Student: What surface does this nanobody cover on its target, a LytTR family transcriptional regulator from Pinibacter?

Target: MKSYFFVRHNSMMHKVNFSEIVFIEGCRNYVKIHTQVNMFMSLANMKDLEDVLPGDQFIRIHKSFIVNVDKINLLSKNEVCINKQQCFPVGETFRDKVDSFISSNLI

Starting nanobody: EVQLVESGGGLVQAGGSLRLSCVASGIIVDLSALAWYRQPPGNERDWVATIVQEDLDYADSVKGRFTVSRDNAKNTLYLQMNSLEPEDTATYYCWDIVLRIWGQGTLVTVSS

In silico complex, binder last:
């Protein structure tokens, strides 16, 4: 079971552990992988990353956003927030998935 | 330094229209993940709309009435608000999601 991948950064291959990832941003033909301290760009698309990343640790909430579930502190059908102030919109076609995630984790 | 500056708010009667502007500096609007939020008096900020690349997303309460657009030559994000209702009364904010930068806000008051 994979817990990391490598990304190219400044002519070197940088190891990125999945636990370091906060969110991933889609940018047409590439993605920006955001950690607490760095941002890495990769020639991958959101679908490829969604398939590689563990489905129990990451949720795609928008055409352009995948979020690490361990970093979420607020949730609604319209927004997913890491910290109270950084909130990502839930895309319309992703609402059912987010609703299911909420229902499965609500006590 | 990144700045977002909203304008275009004011007093309007129900059923009216307004266009809000968010002029950006230090970022390129066409390449940014930007959103409109609003804060009704005495309430929390609510999401209104988001534009990311070619994707536009709207809150259910404004869908069909509000339209987001960009003017790349002016580096400006717009919110066209039609069929305004008293419930739309709020301070409207422009927000850069990734950089976590708010504008100062522009007040919209919709009278019945």
């Amino acid at each position: 079971m994979k817990s990391y991948f490598f990304v190219r950064h400044n002519s070197m291959m940088h190891k990125v552990n999945f636990s370091e990832i906060v969110f991933i941003e889609g940018c047409r033909n590439y993605v920006k992988i955001h950690t607490q301290v760095n941002m890495f760009m990769s020639l991958a698309n959101m679908k490829d990353l969604e398939d590689v990343l563990p489905g129990d640790q990451f949720i795609r909430i928008h055409k352009s956003f995948i979020v690490n579930v361990d970093k979420i502190n607020l949730l609604s059908k319209n927004e997913v927030c890491i910290n109270k102030q950084q909130c990502f919109p839930v895309g319309e076609t992703f609402r059912d998935k987010v609703d299911s995630f909420i229902s499965s984790n609500l006590i | 330094e990144v700045q977002l500056v909203e304008s275009g708010g004011g007093l309007v009667q129900a059923g009216g229209s307004l266009r809000l502007s968010c002029v950006a500096s230090g970022i390129i609007v066409d390449l940014s993940a930007l959103a409109w939020y609003r804060q009704p008096p005495g309430n929390e900020r609510d999401w209104v709309a988001t534009i990311v690349q070619e994707d536009l997303d709207y809150a259910d309460s404004v869908k069909g009435r509000f339209t987001v657009s960009r003017d790349n030559a002016k580096n400006t994000l717009y919110l066209q608000m039609n069929s305004l209702e008293p419930e739309d009364t709020a301070t409207y904010y422009c927000w850069d999601i990734v950089l976590r930068i708010w504008g100062q806000g522009t007040l919209v008051t919709v009278s019945s």

Tutor: Mostly strands and loops, where the target's Phe23, Phe65, Phe88 and Pro89 lie among polar residues such as Arg28, His62, Glu79 and Gln86. The binder meets them with CDR2, CDR3 and part of its framework. Numbering is sequential along each chain, with no antibody scheme. All structures and binding outcomes here are computed rather than measured.

Student: The first step combines D57N in CDR2 and R100T in CDR3. True or false: this variant and the starting design bind about equally?

Tutor: False; the variant is predicted to bind better. The binder's Asp57 hydrogen-bonds to the target's His62, whereas Asn57 only grazes that area. Thr100 rests against the target's Gln86, as Arg100 does. Two charges disappear, but the contacts don't explain the gain, and neither edit can be credited alone. Both carry forward into the best design so far.

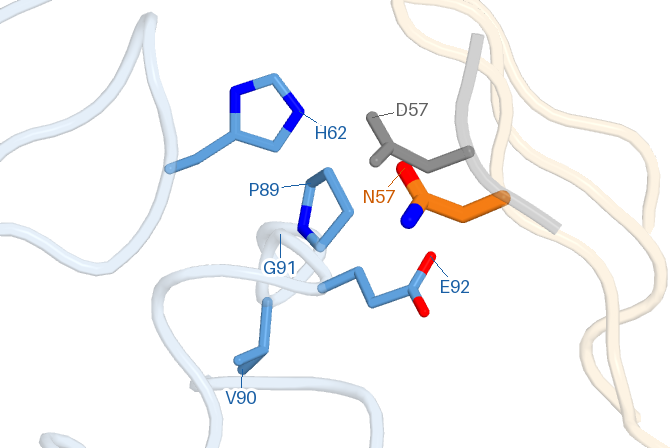
D57N, with the old side chain gray, the new one orange, and target residues, including His62, Pro89 and Glu92, blue. The close-ups each come from a single predicted structure, whose polar contacts are dashed; the text goes by what most predictions agree on, which may be fewer bonds.

Student: Up, down or flat: what does V98G in CDR3 do to binding?

Tutor: Down, and sharply, in the prediction. The binder's Val98 sits against the target's Phe23 and makes a backbone hydrogen bond to Gln86. With glycine, no reliable binding arrangement emerges. Losing the side chain probably removes a hydrophobic contact and loosens the loop.

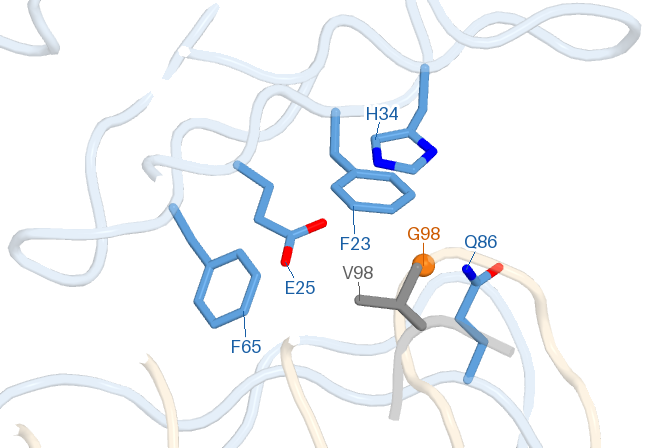
V98G with the target's Phe23, Glu25, His34, Phe65 and Gln86.

Student: Will V52I in CDR2 let the binder engage the target more strongly?

Tutor: No, it is expected to bind far less strongly. Like valine, Ile52 touches the target's His62 and Phe65, and it adds Pro89. Elsewhere, the binder's Val98 gains the target's Phe65, while its Trp47 loses Glu79. The extra carbon may nudge the binder out of a snug fit.

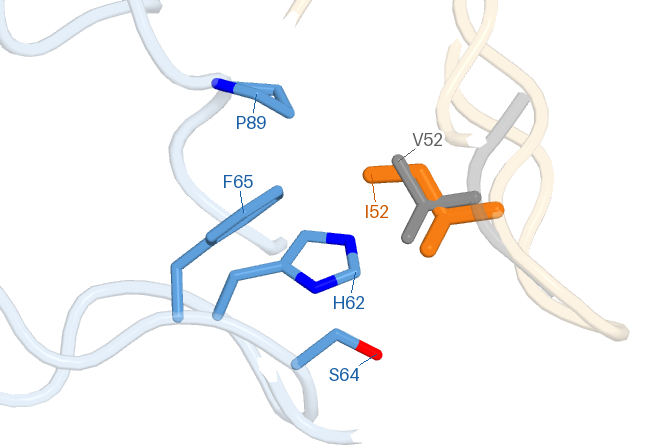
V52I with the target's His62, Ser64, Phe65 and Pro89.

Student: Would D55Y, also in CDR2, bind better or worse than the best design so far?

Tutor: Far worse, by prediction. The binder's Asp55 lies against the target's His62, and the tyrosine variant has no dependable modelled placement. A small acid may suit this spot because the target's Lys63 is close, forming a salt bridge with it in the starting design.

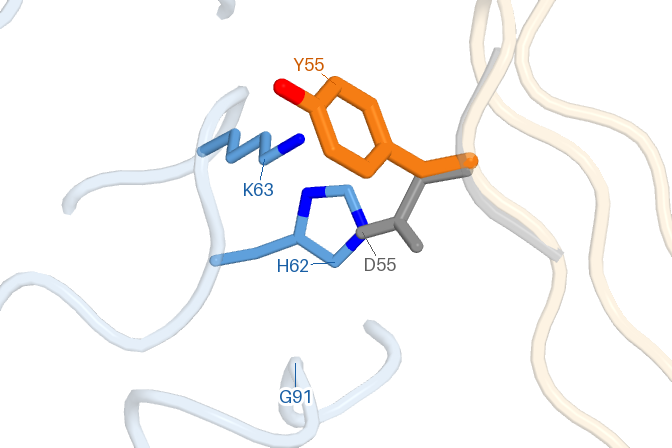
D55Y, with the variant laid onto the earlier design's pose, beside the target's His62, Lys63 and Gly91.

Student: Does I97M in CDR3 make this a weaker binder?

Tutor: Yes, it is predicted to be weaker. Met97 keeps isoleucine's backbone hydrogen bond to the target's Gln86 and its contact with Phe88. The binder's Val52, Gln53 and Val98 gain contacts, but its framework Tyr37 loses a hydrogen bond to the target's Glu79, and Trp47 leaves Asn78 and Glu79. The flexible side chain may seat the binder differently.

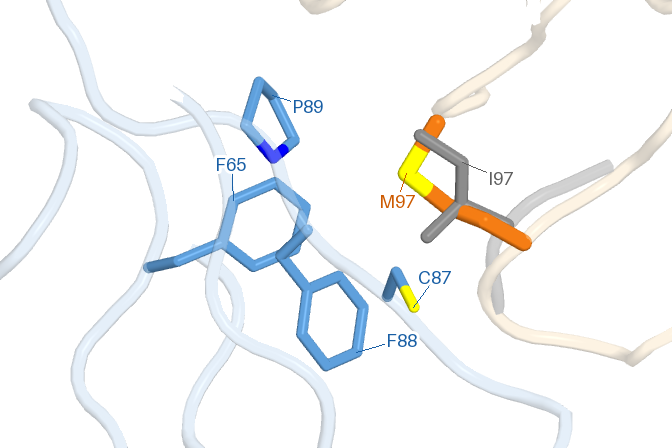
I97M with the target's Phe65, Cys87, Phe88 and Pro89.

Student: Predict the effect of L31F in CDR1, together with T100S, on complex formation.

Tutor: It is predicted to be strongly disfavoured. Phe31 leans on the target's Arg28, which leucine scarcely reaches. Ser100 replaces threonine's packing against the target's Gln86 with a hydrogen bond, and the binder's Trp95 picks up Gln85. These contacts don't explain the drop, and either edit could be responsible.

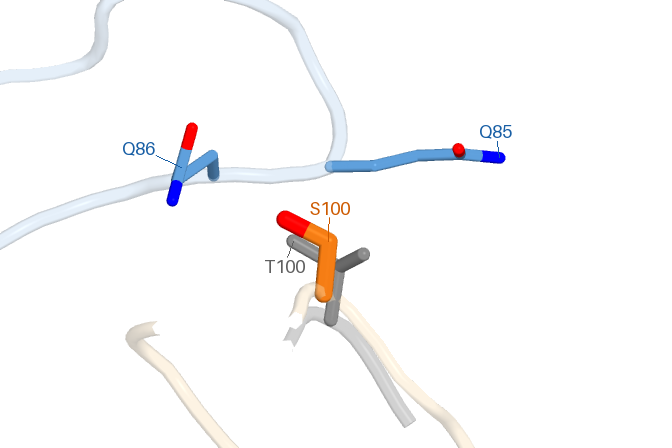
T100S with the target's Gln85 and Gln86.

Student: True or false: V98K and the best design so far bind about equally?

Tutor: False; the variant is predicted to bind far worse. Valine's contacts with the target's Phe23 and Gln86 give way to a complex that cannot be modelled with confidence. Taken with glycine, the long, charged lysine suggests that this position needs compact hydrophobic bulk.

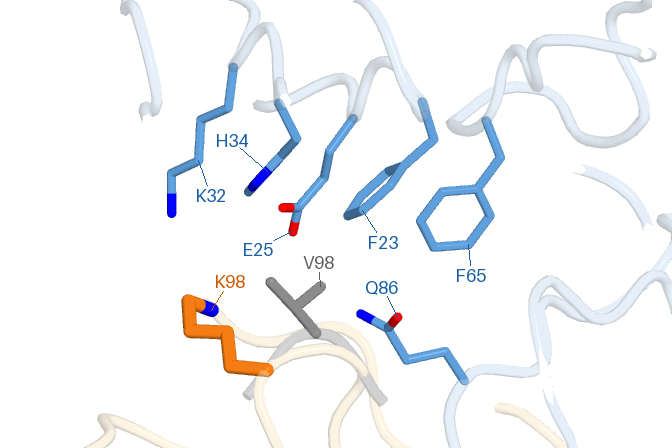
V98K with the target's Phe23, Glu25, Lys32, His34, Phe65 and Gln86.

Student: Up, down or flat for A33V in CDR1?

Tutor: Predicted binding goes down. The binder's Ala33 just brushes the target's Phe65, while valine presses against it, and the binder's Trp95 gains Gln85. More hydrophobic contact sounds helpful, but there may be too little room for two more methyl groups.

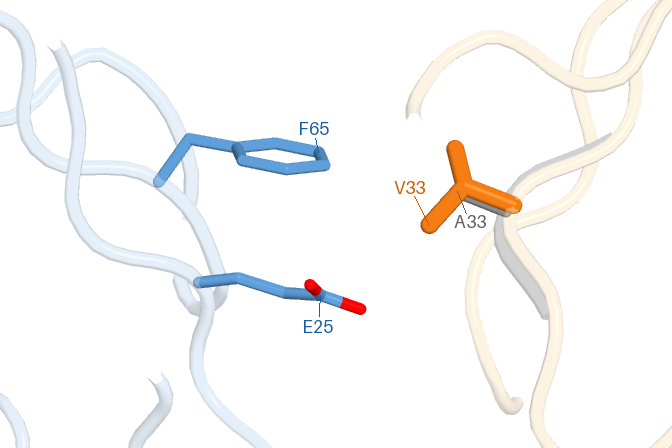
A33V with the target's Glu25 and Phe65.

Student: Will I97L make the binder engage more strongly?

Tutor: No, less strongly, according to the prediction. Leu97 retains the backbone hydrogen bond to the target's Gln86 and the packing on Phe88, so the contacts offer no explanation. Since methionine also loses ground, isoleucine's branching next to the backbone may matter for the loop's shape.

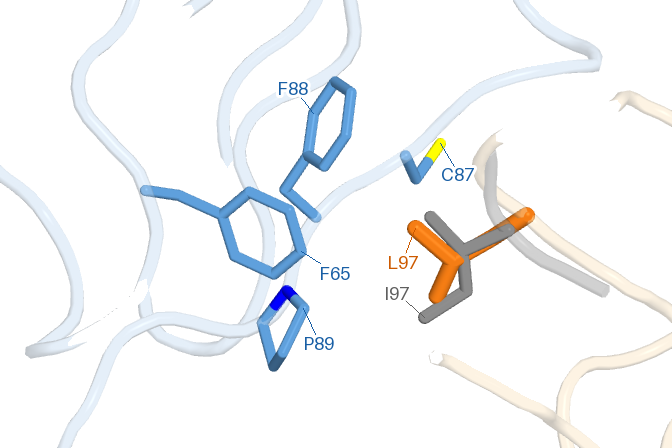
I97L with the target's Phe65, Cys87, Phe88 and Pro89.

Student: Would Q53F in CDR2 bind better or worse?

Tutor: Neither; it is predicted to bind about the same. The binder's Gln53 hydrogen-bonds to the backbone of the target's Gly26, whereas phenylalanine lies against Cys27 and Arg28. The new packing plausibly compensates for the lost bond. The best design so far keeps glutamine.

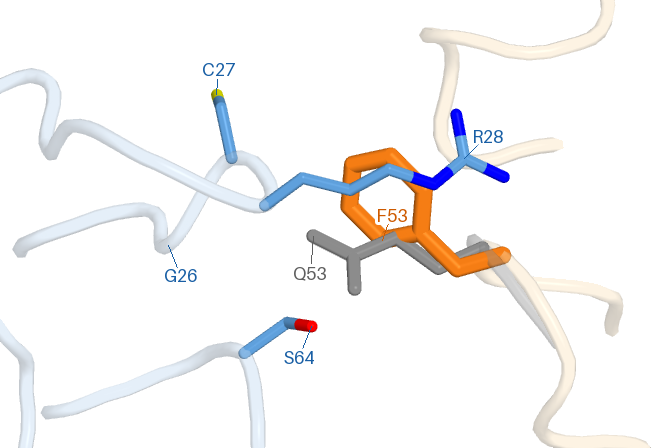
Q53F with the target's Gly26, Cys27, Arg28 and Ser64.

Student: Does A33Y weaken binding?

Tutor: Yes, the predicted weakening is large. Alanine's light touch on the target's Phe65 is replaced by no credible docking at all. As with valine, crowding is a likely cause, and an aromatic ring needs much more space.

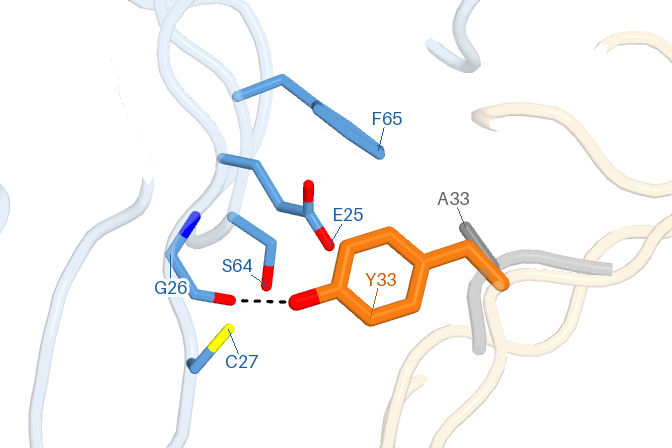
A33Y with the target's Glu25, Gly26, Cys27, Ser64 and Phe65.

Student: What does T100I do to complex formation?

Tutor: It is predicted to favour it. Threonine contacts the target's Gln86, while isoleucine covers both Gln85 and Gln86, probably lying along their nonpolar stems. The binder's Arg45 and Trp95 also gain hydrogen bonds to the backbone of the target's Lys84 and Gln85, respectively, and its Ile97 reaches Phe65. T100I joins the best design so far.

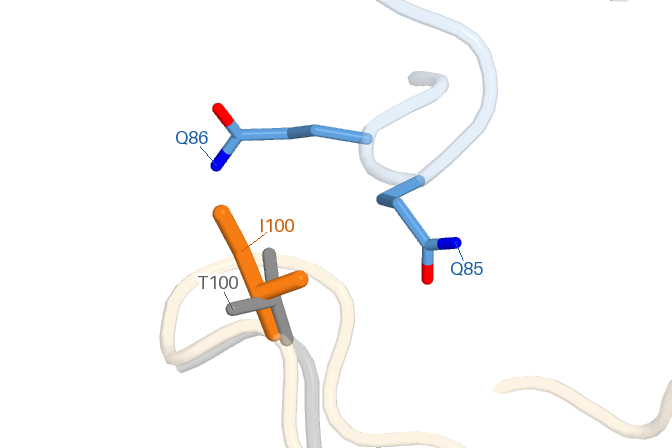
T100I with the target's Gln85 and Gln86.

Student: True or false: adding D30W in CDR1 and V52F leaves binding about equal?

Tutor: False; predicted binding is far worse. The binder's Asp30 forms a salt bridge with the target's Arg28, while Trp30 finds no lasting partner. Phe52 keeps the target's Phe65 but trades His62 for Glu25 and Ser64. The binder's Gln53 and Glu54 gain polar contacts with Arg28. Crowding at 52 would fit the isoleucine result, but the two edits can't be separated.

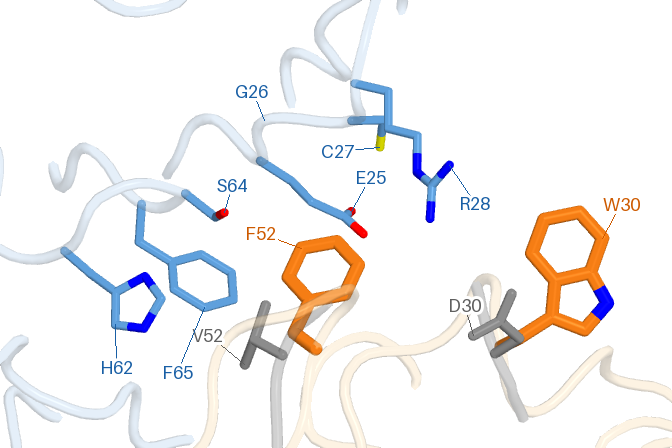
V52F and D30W with target residues including Glu25, Arg28, His62, Ser64 and Phe65.

Student: Up, down or flat for W95N in CDR3?

Tutor: Up, in the prediction. The binder's Trp95 rests on the target's Gln85 and hydrogen-bonds to its backbone, whereas Asn95 makes no consistent target contact. The binder's framework Trp102 now hydrogen-bonds to Gln85, though its Ile97 loses Phe65. Removing one bulky ring may let the other settle in. W95N is carried forward.

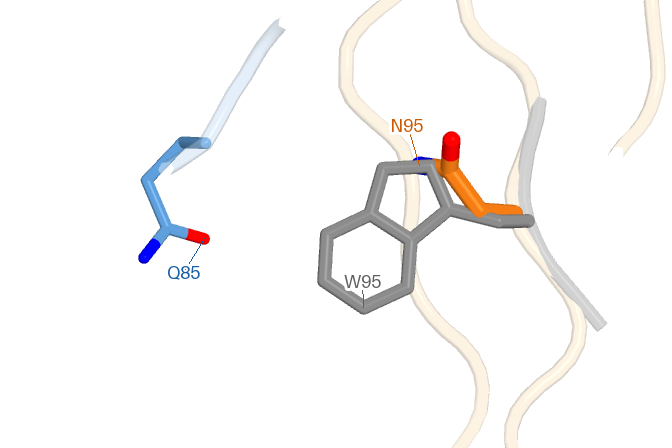
W95N with the target's Gln85.

Student: Will T50M and D55I, both in CDR2, let the binder engage more strongly?

Tutor: No, far less strongly, as modelled, and the binder docks differently. Thr50 touches the target's Pro89, while Met50 meets Phe65, Gln86 and Phe88. Asp55 touches the target's His62 and Lys63, while Ile55 meets His62, Phe65 and Pro89. The more hydrophobic pair seems not to suit the earlier arrangement, although neither edit can be singled out.

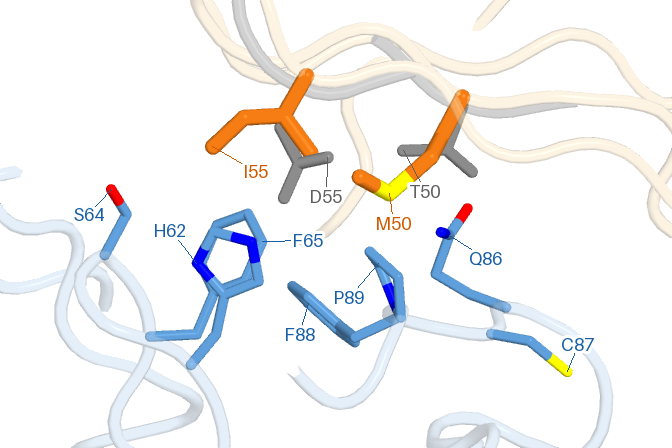
D55I and T50M, with the old binder laid onto the new pose, beside target residues including His62, Phe65, Phe88 and Pro89.

Student: Would A33W bind better or worse than the best design so far?

Tutor: It is predicted to bind far worse. Where alanine skims the target's Phe65, tryptophan pushes against Glu25 and Phe65, and the binder's Gln53 loses a hydrogen bond to the target's Ser64. Valine, tyrosine and tryptophan all point to limited room here.

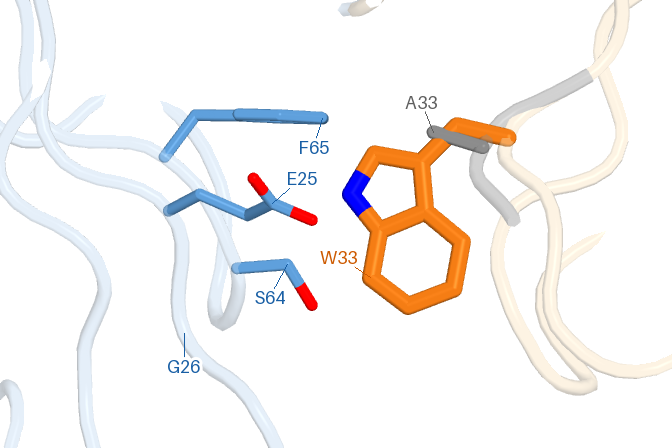
A33W with the target's Glu25, Gly26, Ser64 and Phe65.

Student: Which design comes out best overall?

Tutor: The one carrying D57N, W95N and R100I, the last reached through threonine. It is predicted to bind far better than the starting design, with a confidently modelled interface.

Final nanobody: EVQLVESGGGLVQAGGSLRLSCVASGIIVDLSALAWYRQPPGNERDWVATIVQEDLNYADSVKGRFTVSRDNAKNTLYLQMNSLEPEDTATYYCNDIVLIIWGQGTLVTVSS

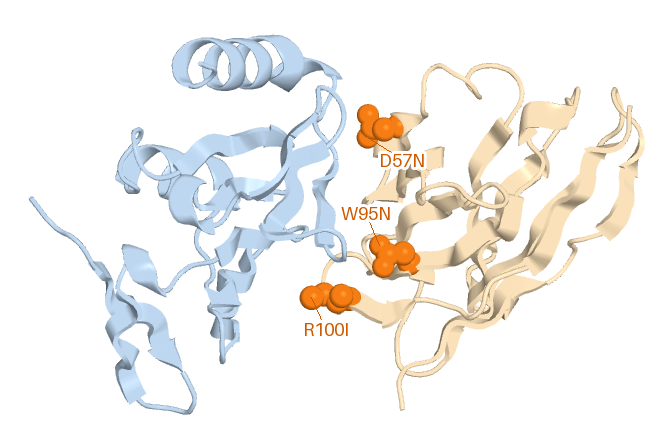
The whole final complex, with the target pale blue, the binder pale orange, and side chains that differ from the start as orange spheres.

Student: So what does this target want from a binder?

Tutor: The predictions favour compact, branched hydrophobic residues in CDR3: Ile97 on the target's Phe88, Val98 on Phe23, and Ile100 along Gln85 and Gln86. The backbones of 97 and 98 hydrogen-bond to the target's Gln86. Asparagine is preferred to tryptophan at 95, with the binder's Trp102 meeting Gln85.

In CDR2, they favour keeping Val52 against the target's His62 and Phe65, Asp55 beside His62 and Lys63, and Thr50 on Pro89. Position 53 accepts glutamine or phenylalanine, while the evidence for Asn57 and Thr50 comes only from paired edits. The framework contributes too, though these positions go unvaried: Tyr37 and Trp47 meet the target's Glu79, and Asp60 forms a salt bridge with Lys77.

The predictions argue against enlarging the binder's Ala33 or Val52, replacing Asp55 with a bulky residue, putting glycine or lysine at 98, and even swapping Ile97 for leucine or methionine. Around the target's Phe65, a close fit appears to matter more than added contact.